Changing a nanobody against a YokE-like PH domain-containing protein

The target, a YokE-like PH domain-containing protein from Paracholeplasma: MKFEEQLKQDGFVDERNLWVTAVIKNNAGVWFGAIGAGIASISKTRLISIKGTTVYILKPEKKVLKQVIQFELHELKKFQVKNAFFGIEYSLKIETIDFKEAYNINARKKVLKEMATIINNK

The starting nanobody, numbered sequentially along its chain: EVQLVESGGGLVQAGGFLRLSCELRGSTFEGYFMAWFRQAPGKEREFVAGMRYRAYYAEFVKGRFTISRDNAKSTVYLQMSSLKPEDTAIYFCARPGGRYVSLLAEDMEYWGRGTQVTVSS

Backbone model:
Amino acid sequence: MKFEEQLKQDGFVDERNLWVTAVIKNNAGVWFGAIGAGIASISKTRLISIKGTTVYILKPEKKVLKQVIQFELHELKKFQVKNAFFGIEYSLKIETIDFKEAYNINARKKVLKEMATIINNK
Amino acid sequence: EVQLVESGGGLVQAGGFLRLSCELRGSTFEGYFMAWFRQAPGKEREFVAGMRYRAYYAEFVKGRFTISRDNAKSTVYLQMSSLKPEDTAIYFCARPGGRYVSLLAEDMEYWGRGTQVTVSS
């Protein structure tokens, strides 16, 4: 999967190349009671990216990035990153007036910290 | 039974304007995300604009369309201006099953029958 190329092509990142792959936590997804099914693991993958001052939450499906929601940096009430397992896994919580989700992030952790610095120093 | 009733579609010349309305019947309106999608022939439905507490717009329509709502009338509006022939489509009103926001068509539980918008050159 060539997420970086598709994010650039579809206009969800800029030259800073700020994006991460994220997986929705089961507890945060309790609203979809059937998420524990085998198909749920595919549907729980998200891309989180920043272009300019806009944050995108994207759902990758086949060769398409579907936009779940977008919001501006200043609308964030929470973008909280917590380290787990000696830096092997990070937990991310995002909250706005309209949106609340928690994620596990296991890749591009340096980029995640850069995103958090940008958002929290706003 | 929950019903979404769209109105305000029609034929308009390029550069023109239209105001679409969608009334929610049979359910509480306040606090729910309401969305407009559109579908041109041979294409999938695509998100246009939506609103719960703040407005969300697809990139291709931002700046030309304005979404608003009137909780007293249980109605959401889409004010469309600077219309282009590419905006020709059936416009659908939609709402999720719960009190959450998503721009994905697959997350919508209730759909209106749609209203046709045709923009001539």

Every structure and every effect on binding described here is a model's prediction, presumably a reasonable guess, and none has been measured.

1. The first candidate carries V101F in CDR3, where the binder's valine rests against target I69 and D98. It ranks lower than the starting design, which remains the baseline. The phenylalanine keeps both contacts and reaches target F99, while binder R54 gains a backbone hydrogen bond to D98. Touching more of the target is evidently not enough, and an aromatic ring may be too bulky for a spot that suits a compact side chain.

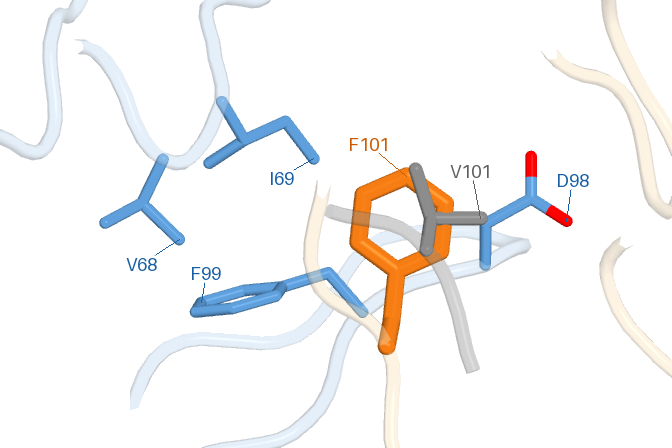
V101F near target V68, I69, D98 and F99, with the old side chain in gray, the new one in orange and target residues in blue. In every panel, a dashed line is a polar contact in that particular model; a bond that most other predictions lack is treated as absent in the text.

2. R52K and Y53S come together in CDR2. Binder R52 lies against target D98, while Y53 contacts I97 and D98 and hydrogen-bonds to D98 through its backbone. The pair is computed to be favorable and becomes the baseline. K52 still meets D98, and S53 keeps the I97 contact and the backbone bond while adding a side-chain hydrogen bond to D98. Smaller residues may fit more easily around this target loop, but neither change can be credited alone.

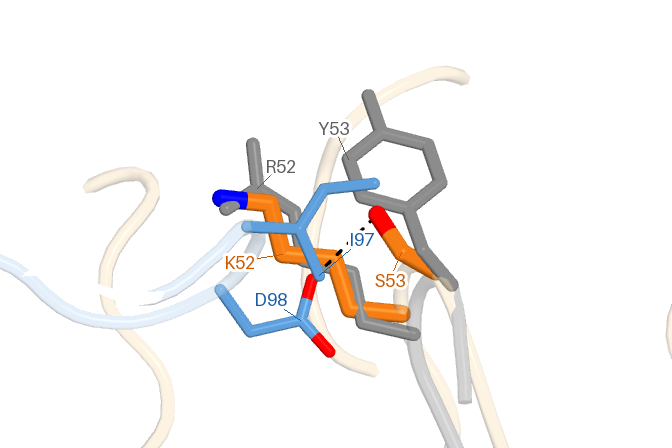
R52K and Y53S beside target I97 and D98.

3. R54S replaces a CDR2 arginine that, in the new baseline, forms a salt bridge with target E75 and a hydrogen bond to the backbone of Q70. The candidate ranks lower and is dropped. Serine makes neither interaction, leaving a backbone hydrogen bond to D98 in their place. It probably lacks both the reach and the positive charge needed to engage E75 on its helix.

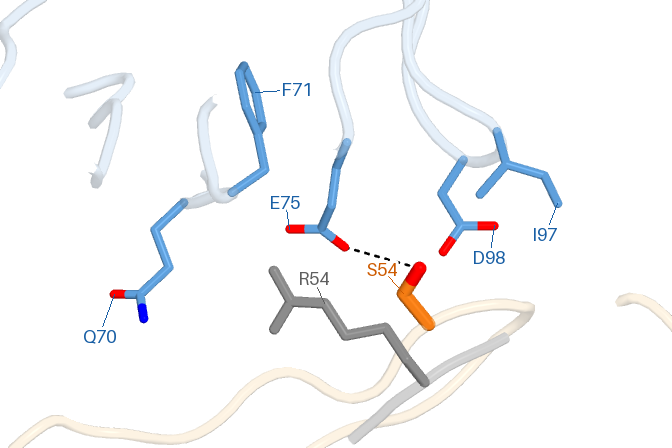
R54S with target Q70, F71, E75, I97 and D98.

4. R54Y puts an aromatic ring in place of the same arginine, the partner of target E75 and Q70. This change is computed to be strongly unfavorable, so R54 stays. The tyrosine lies against E75 and I97 and bonds to D98 through its backbone, but the salt bridge and the Q70 bond are gone. Size apparently cannot substitute for charge here, and a neutral ring may shield the glutamate from water without compensating it.

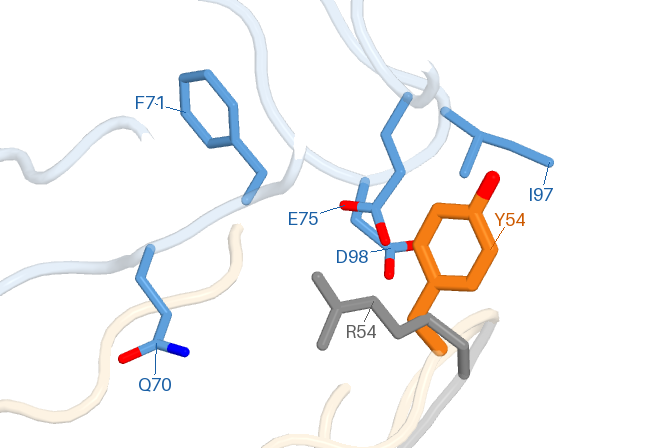
R54Y with target Q70, F71, E75, I97 and D98.

5. S53A removes the hydroxyl from a binder serine that touches target I97 and hydrogen-bonds to D98 through both backbone and side chain. The ranking is essentially unchanged, and the baseline keeps its serine. Alanine preserves the I97 contact and the backbone bond; elsewhere in the binder, R54 gains a backbone bond to D98 and L103 touches I69. The hydroxyl thus seems dispensable, which cautions against treating its hydrogen bond as the source of the gain in candidate 2.

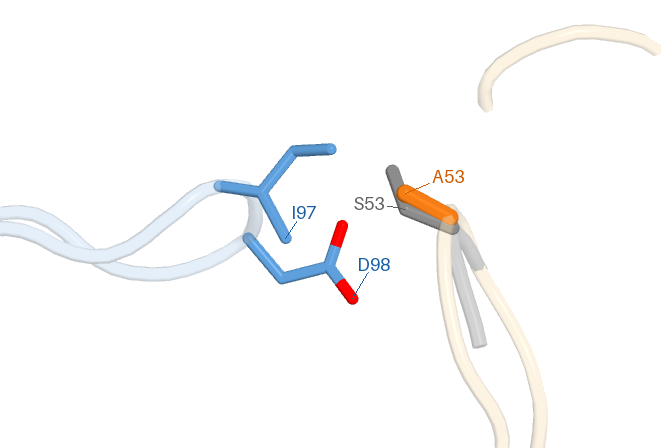
S53A next to target I97 and D98.

6. Y56R alters a CDR2 tyrosine that sits against target I69 and D98 and hydrogen-bonds to D98. The baseline holds, as the candidate ranks lower. R56 still touches I69, forms salt bridges with E75 and D98, and bonds to the backbone of Q70, while binder R54 loses its own bond to Q70. The new charge pairs look attractive, but the arginines may compete for the same partners, and a flexible chain may cover I69 and D98 less well than a flat ring.

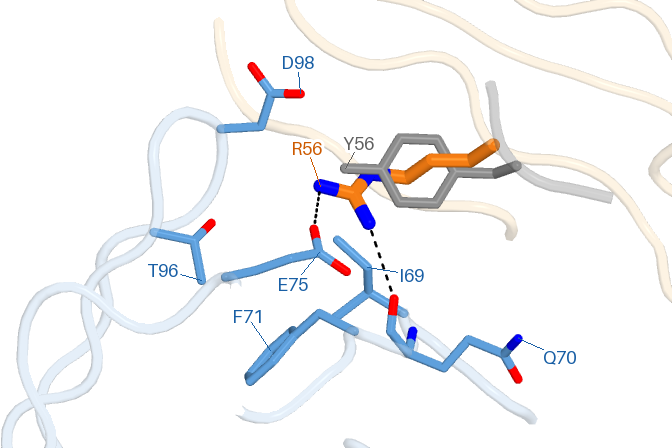
Y56R among target I69, Q70, F71, E75, T96 and D98.

7. This candidate combines R54Q in CDR2 with S102W in CDR3. The arginine engages target E75 and the Q70 backbone, whereas the serine only grazes V68. Together the changes rank far lower, and neither is kept. The model cannot place this nanobody on the target with confidence, so there are no new contacts to interpret. Losing the positive charge at 54 fits the earlier results there, but the bulky tryptophan could also contribute.

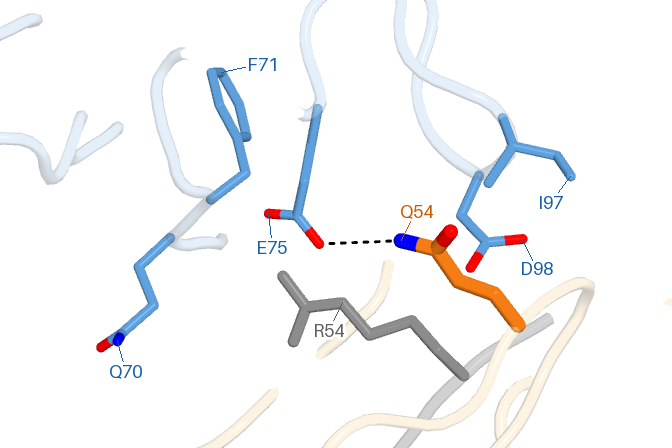
R54Q with target Q70, F71, E75, I97 and D98.

8. V101Y returns to the CDR3 valine that contacts target I69 and D98. It is computed to be highly unfavorable, and the valine is retained. Like phenylalanine, tyrosine extends to target F99 while keeping the old contacts, but this time binder Y56 loses touch with I69. Both results suggest limited room at 101, where a ring may disturb its neighbors.

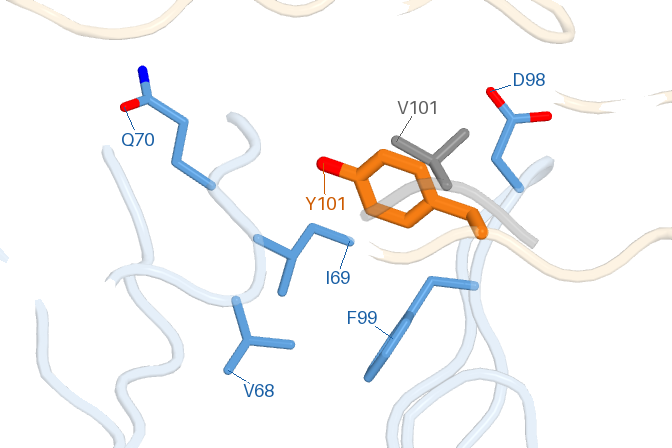
V101Y near target V68, I69, Q70, D98 and F99.

9. S53K in CDR2 is paired with L103G in CDR3. Binder S53 contacts target I97 and bonds to D98, while L103 leans on V68 and shares a backbone-to-backbone hydrogen bond with it. The combination ranks lower and is set aside. K53 touches I97 and D98 and keeps the backbone bond, but loses the serine's side-chain bond and forms no salt bridge. G103 holds the backbone bond to V68 with no side chain to cover it. Lost packing and a floppier loop are plausible costs, although the two changes cannot be separated.

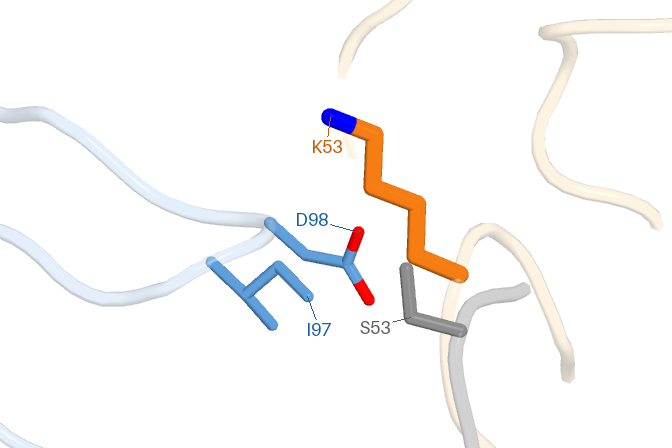
S53K beside target I97 and D98.

10. L104K introduces a charge at a CDR3 leucine that nestles against target K66 and V68. The candidate falls far below the baseline in rank and is discarded. No reliable binding arrangement emerges, so any explanation rests on the old contacts. Leucine probably suits the nonpolar surface of V68 and the hydrocarbon stem of K66, whereas lysine would bring a positive charge close to target K66 and K59.

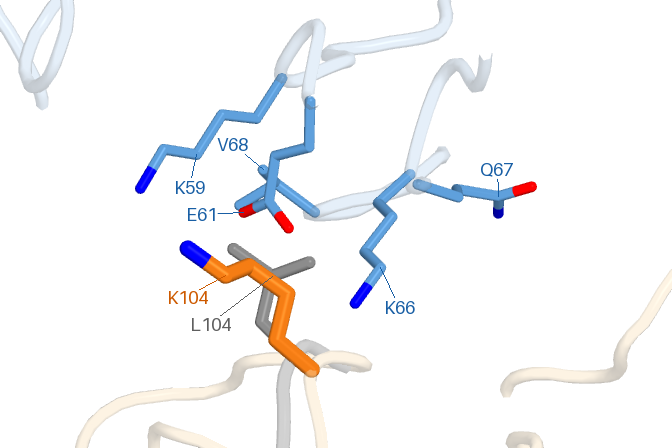
L104K with target K59, E61, K66, Q67 and V68.

11. S102A and L104V both trim CDR3 side chains. The serine makes only glancing contact with target V68, and the leucine rests on K66 and V68. The pair is computed to be strongly unfavorable, leaving the baseline as it is. Again the position of the nanobody is uncertain. Valine may be too short to fill the leucine's place, which would mean that being nonpolar is not sufficient at 104, but a contribution from S102A cannot be excluded.

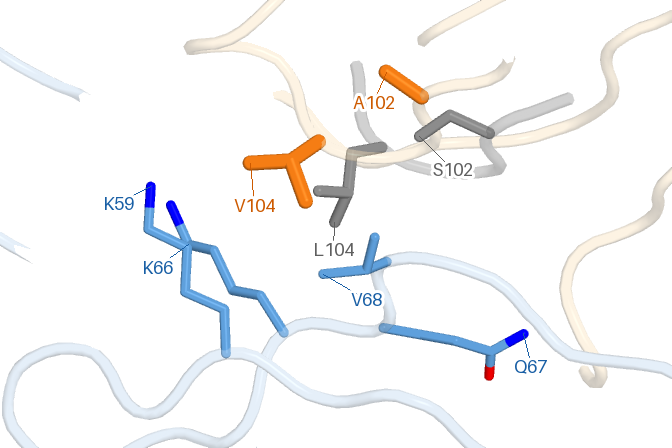
S102A and L104V near target K59, K66, Q67 and V68.

12. Y56E places an acid where the binder's tyrosine covers target I69 and hydrogen-bonds to D98. It ranks much lower and is not carried forward. The prediction yields no trustworthy complex, but repulsion between glutamate and D98 is a likely problem. Since arginine also fell short, the position seems to prefer a neutral ring to either charge.

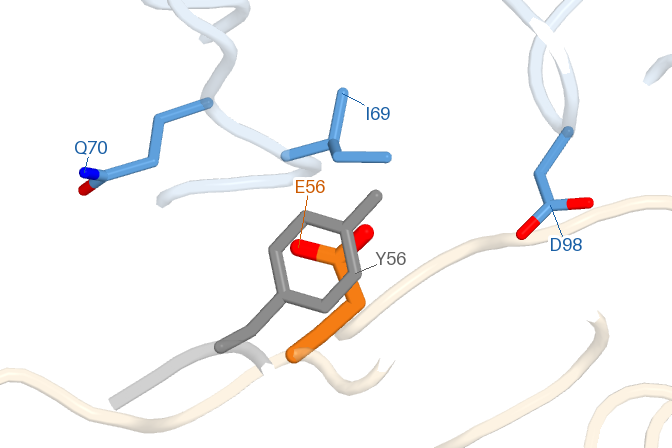
Y56E with target I69, Q70 and D98.

13. L103Y changes the CDR3 leucine that touches target V68 and pairs with its backbone. This candidate ranks higher and takes over as the baseline. Tyrosine preserves the backbone hydrogen bond and spreads along the target strand over Q67, V68, I69 and Q70. Its broad ring, able to lie against both polar and nonpolar residues, probably accounts for the gain. Binder R54 loses its bond to the Q70 backbone, suggesting that this bond is less important than its salt bridge with E75.

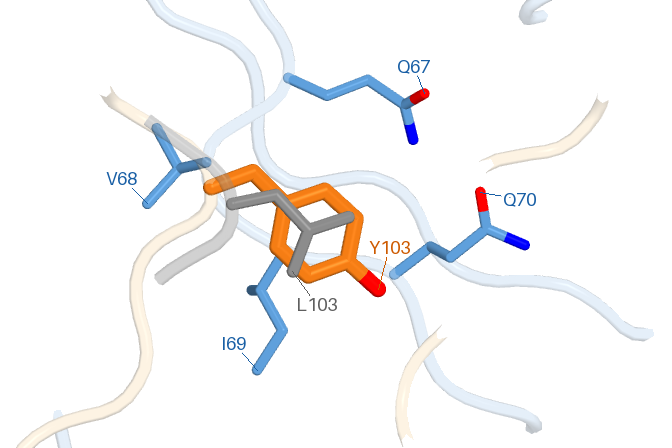
L103Y along target Q67, V68, I69 and Q70.

14. Y100N replaces a CDR3 tyrosine that has no consistent contact with the target. The change is computed to be favorable and joins the baseline. The asparagine lies against target F99 and hydrogen-bonds to the backbone of target K100. In addition, binder V101 gains a backbone-to-backbone bond with D98, and L104 reaches K59. A smaller polar residue may let the whole loop settle closer, so its benefit can extend beyond its own contacts.

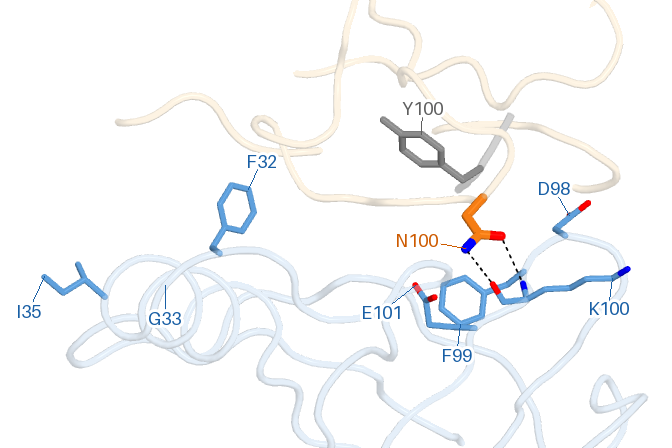
Y100N with target F32, G33, I35, D98, F99, K100 and E101.

15. S102T adds a methyl group to the CDR3 serine that brushes target V68. The computed effect is neutral, and the baseline keeps S102. Threonine makes the same marginal contact, so this position appears to tolerate a small, conservative change without gaining from it.

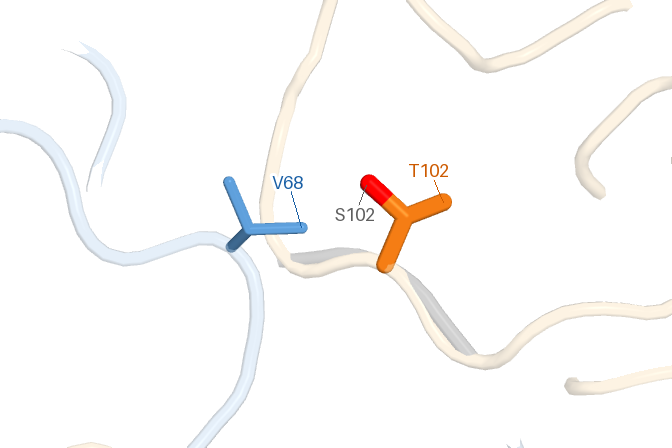
S102T beside target V68.

The best design overall is candidate 14, which carries R52K, Y53S, Y100N and L103Y. It ranks far higher than the starting nanobody, and its interface is predicted with confidence.

Its sequence: EVQLVESGGGLVQAGGFLRLSCELRGSTFEGYFMAWFRQAPGKEREFVAGMKSRAYYAEFVKGRFTISRDNAKSTVYLQMSSLKPEDTAIYFCARPGGRNVSYLAEDMEYWGRGTQVTVSS

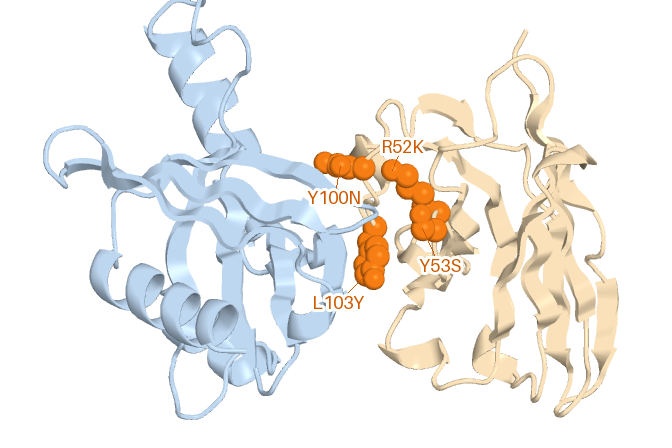
The whole final complex, with the target in pale blue, the binder in pale orange and the side chains that differ from the start as orange spheres.

On this target, the predictions favor a binder that surrounds the loop at I97 and D98, follows the strand from K66 to Q70, and offers a positive charge to E75. In the binder's CDR2, that means arginine at 54 for the salt bridge and tyrosine at 56 against I69 and D98. Lysine at 52 with a small residue at 53 also scores well, with serine and alanine about equal.

In CDR3, the predictions favor asparagine at 100 to meet target F99 and the K100 backbone, a compact valine at 101, a broad tyrosine at 103 with its backbone paired to V68, and leucine at 104 against K59, K66 and V68. Serine or threonine serves at 102. Binder E106 forms a salt bridge with target K59 but also sits near the like charge of E61, and its value is untested.

The predictions argue against removing the charge at binder position 54, putting either charge at 56, fitting an aromatic ring at 101, or placing lysine at 104. Shrinking 103 or 104 also looks risky, though each was tried only alongside another change.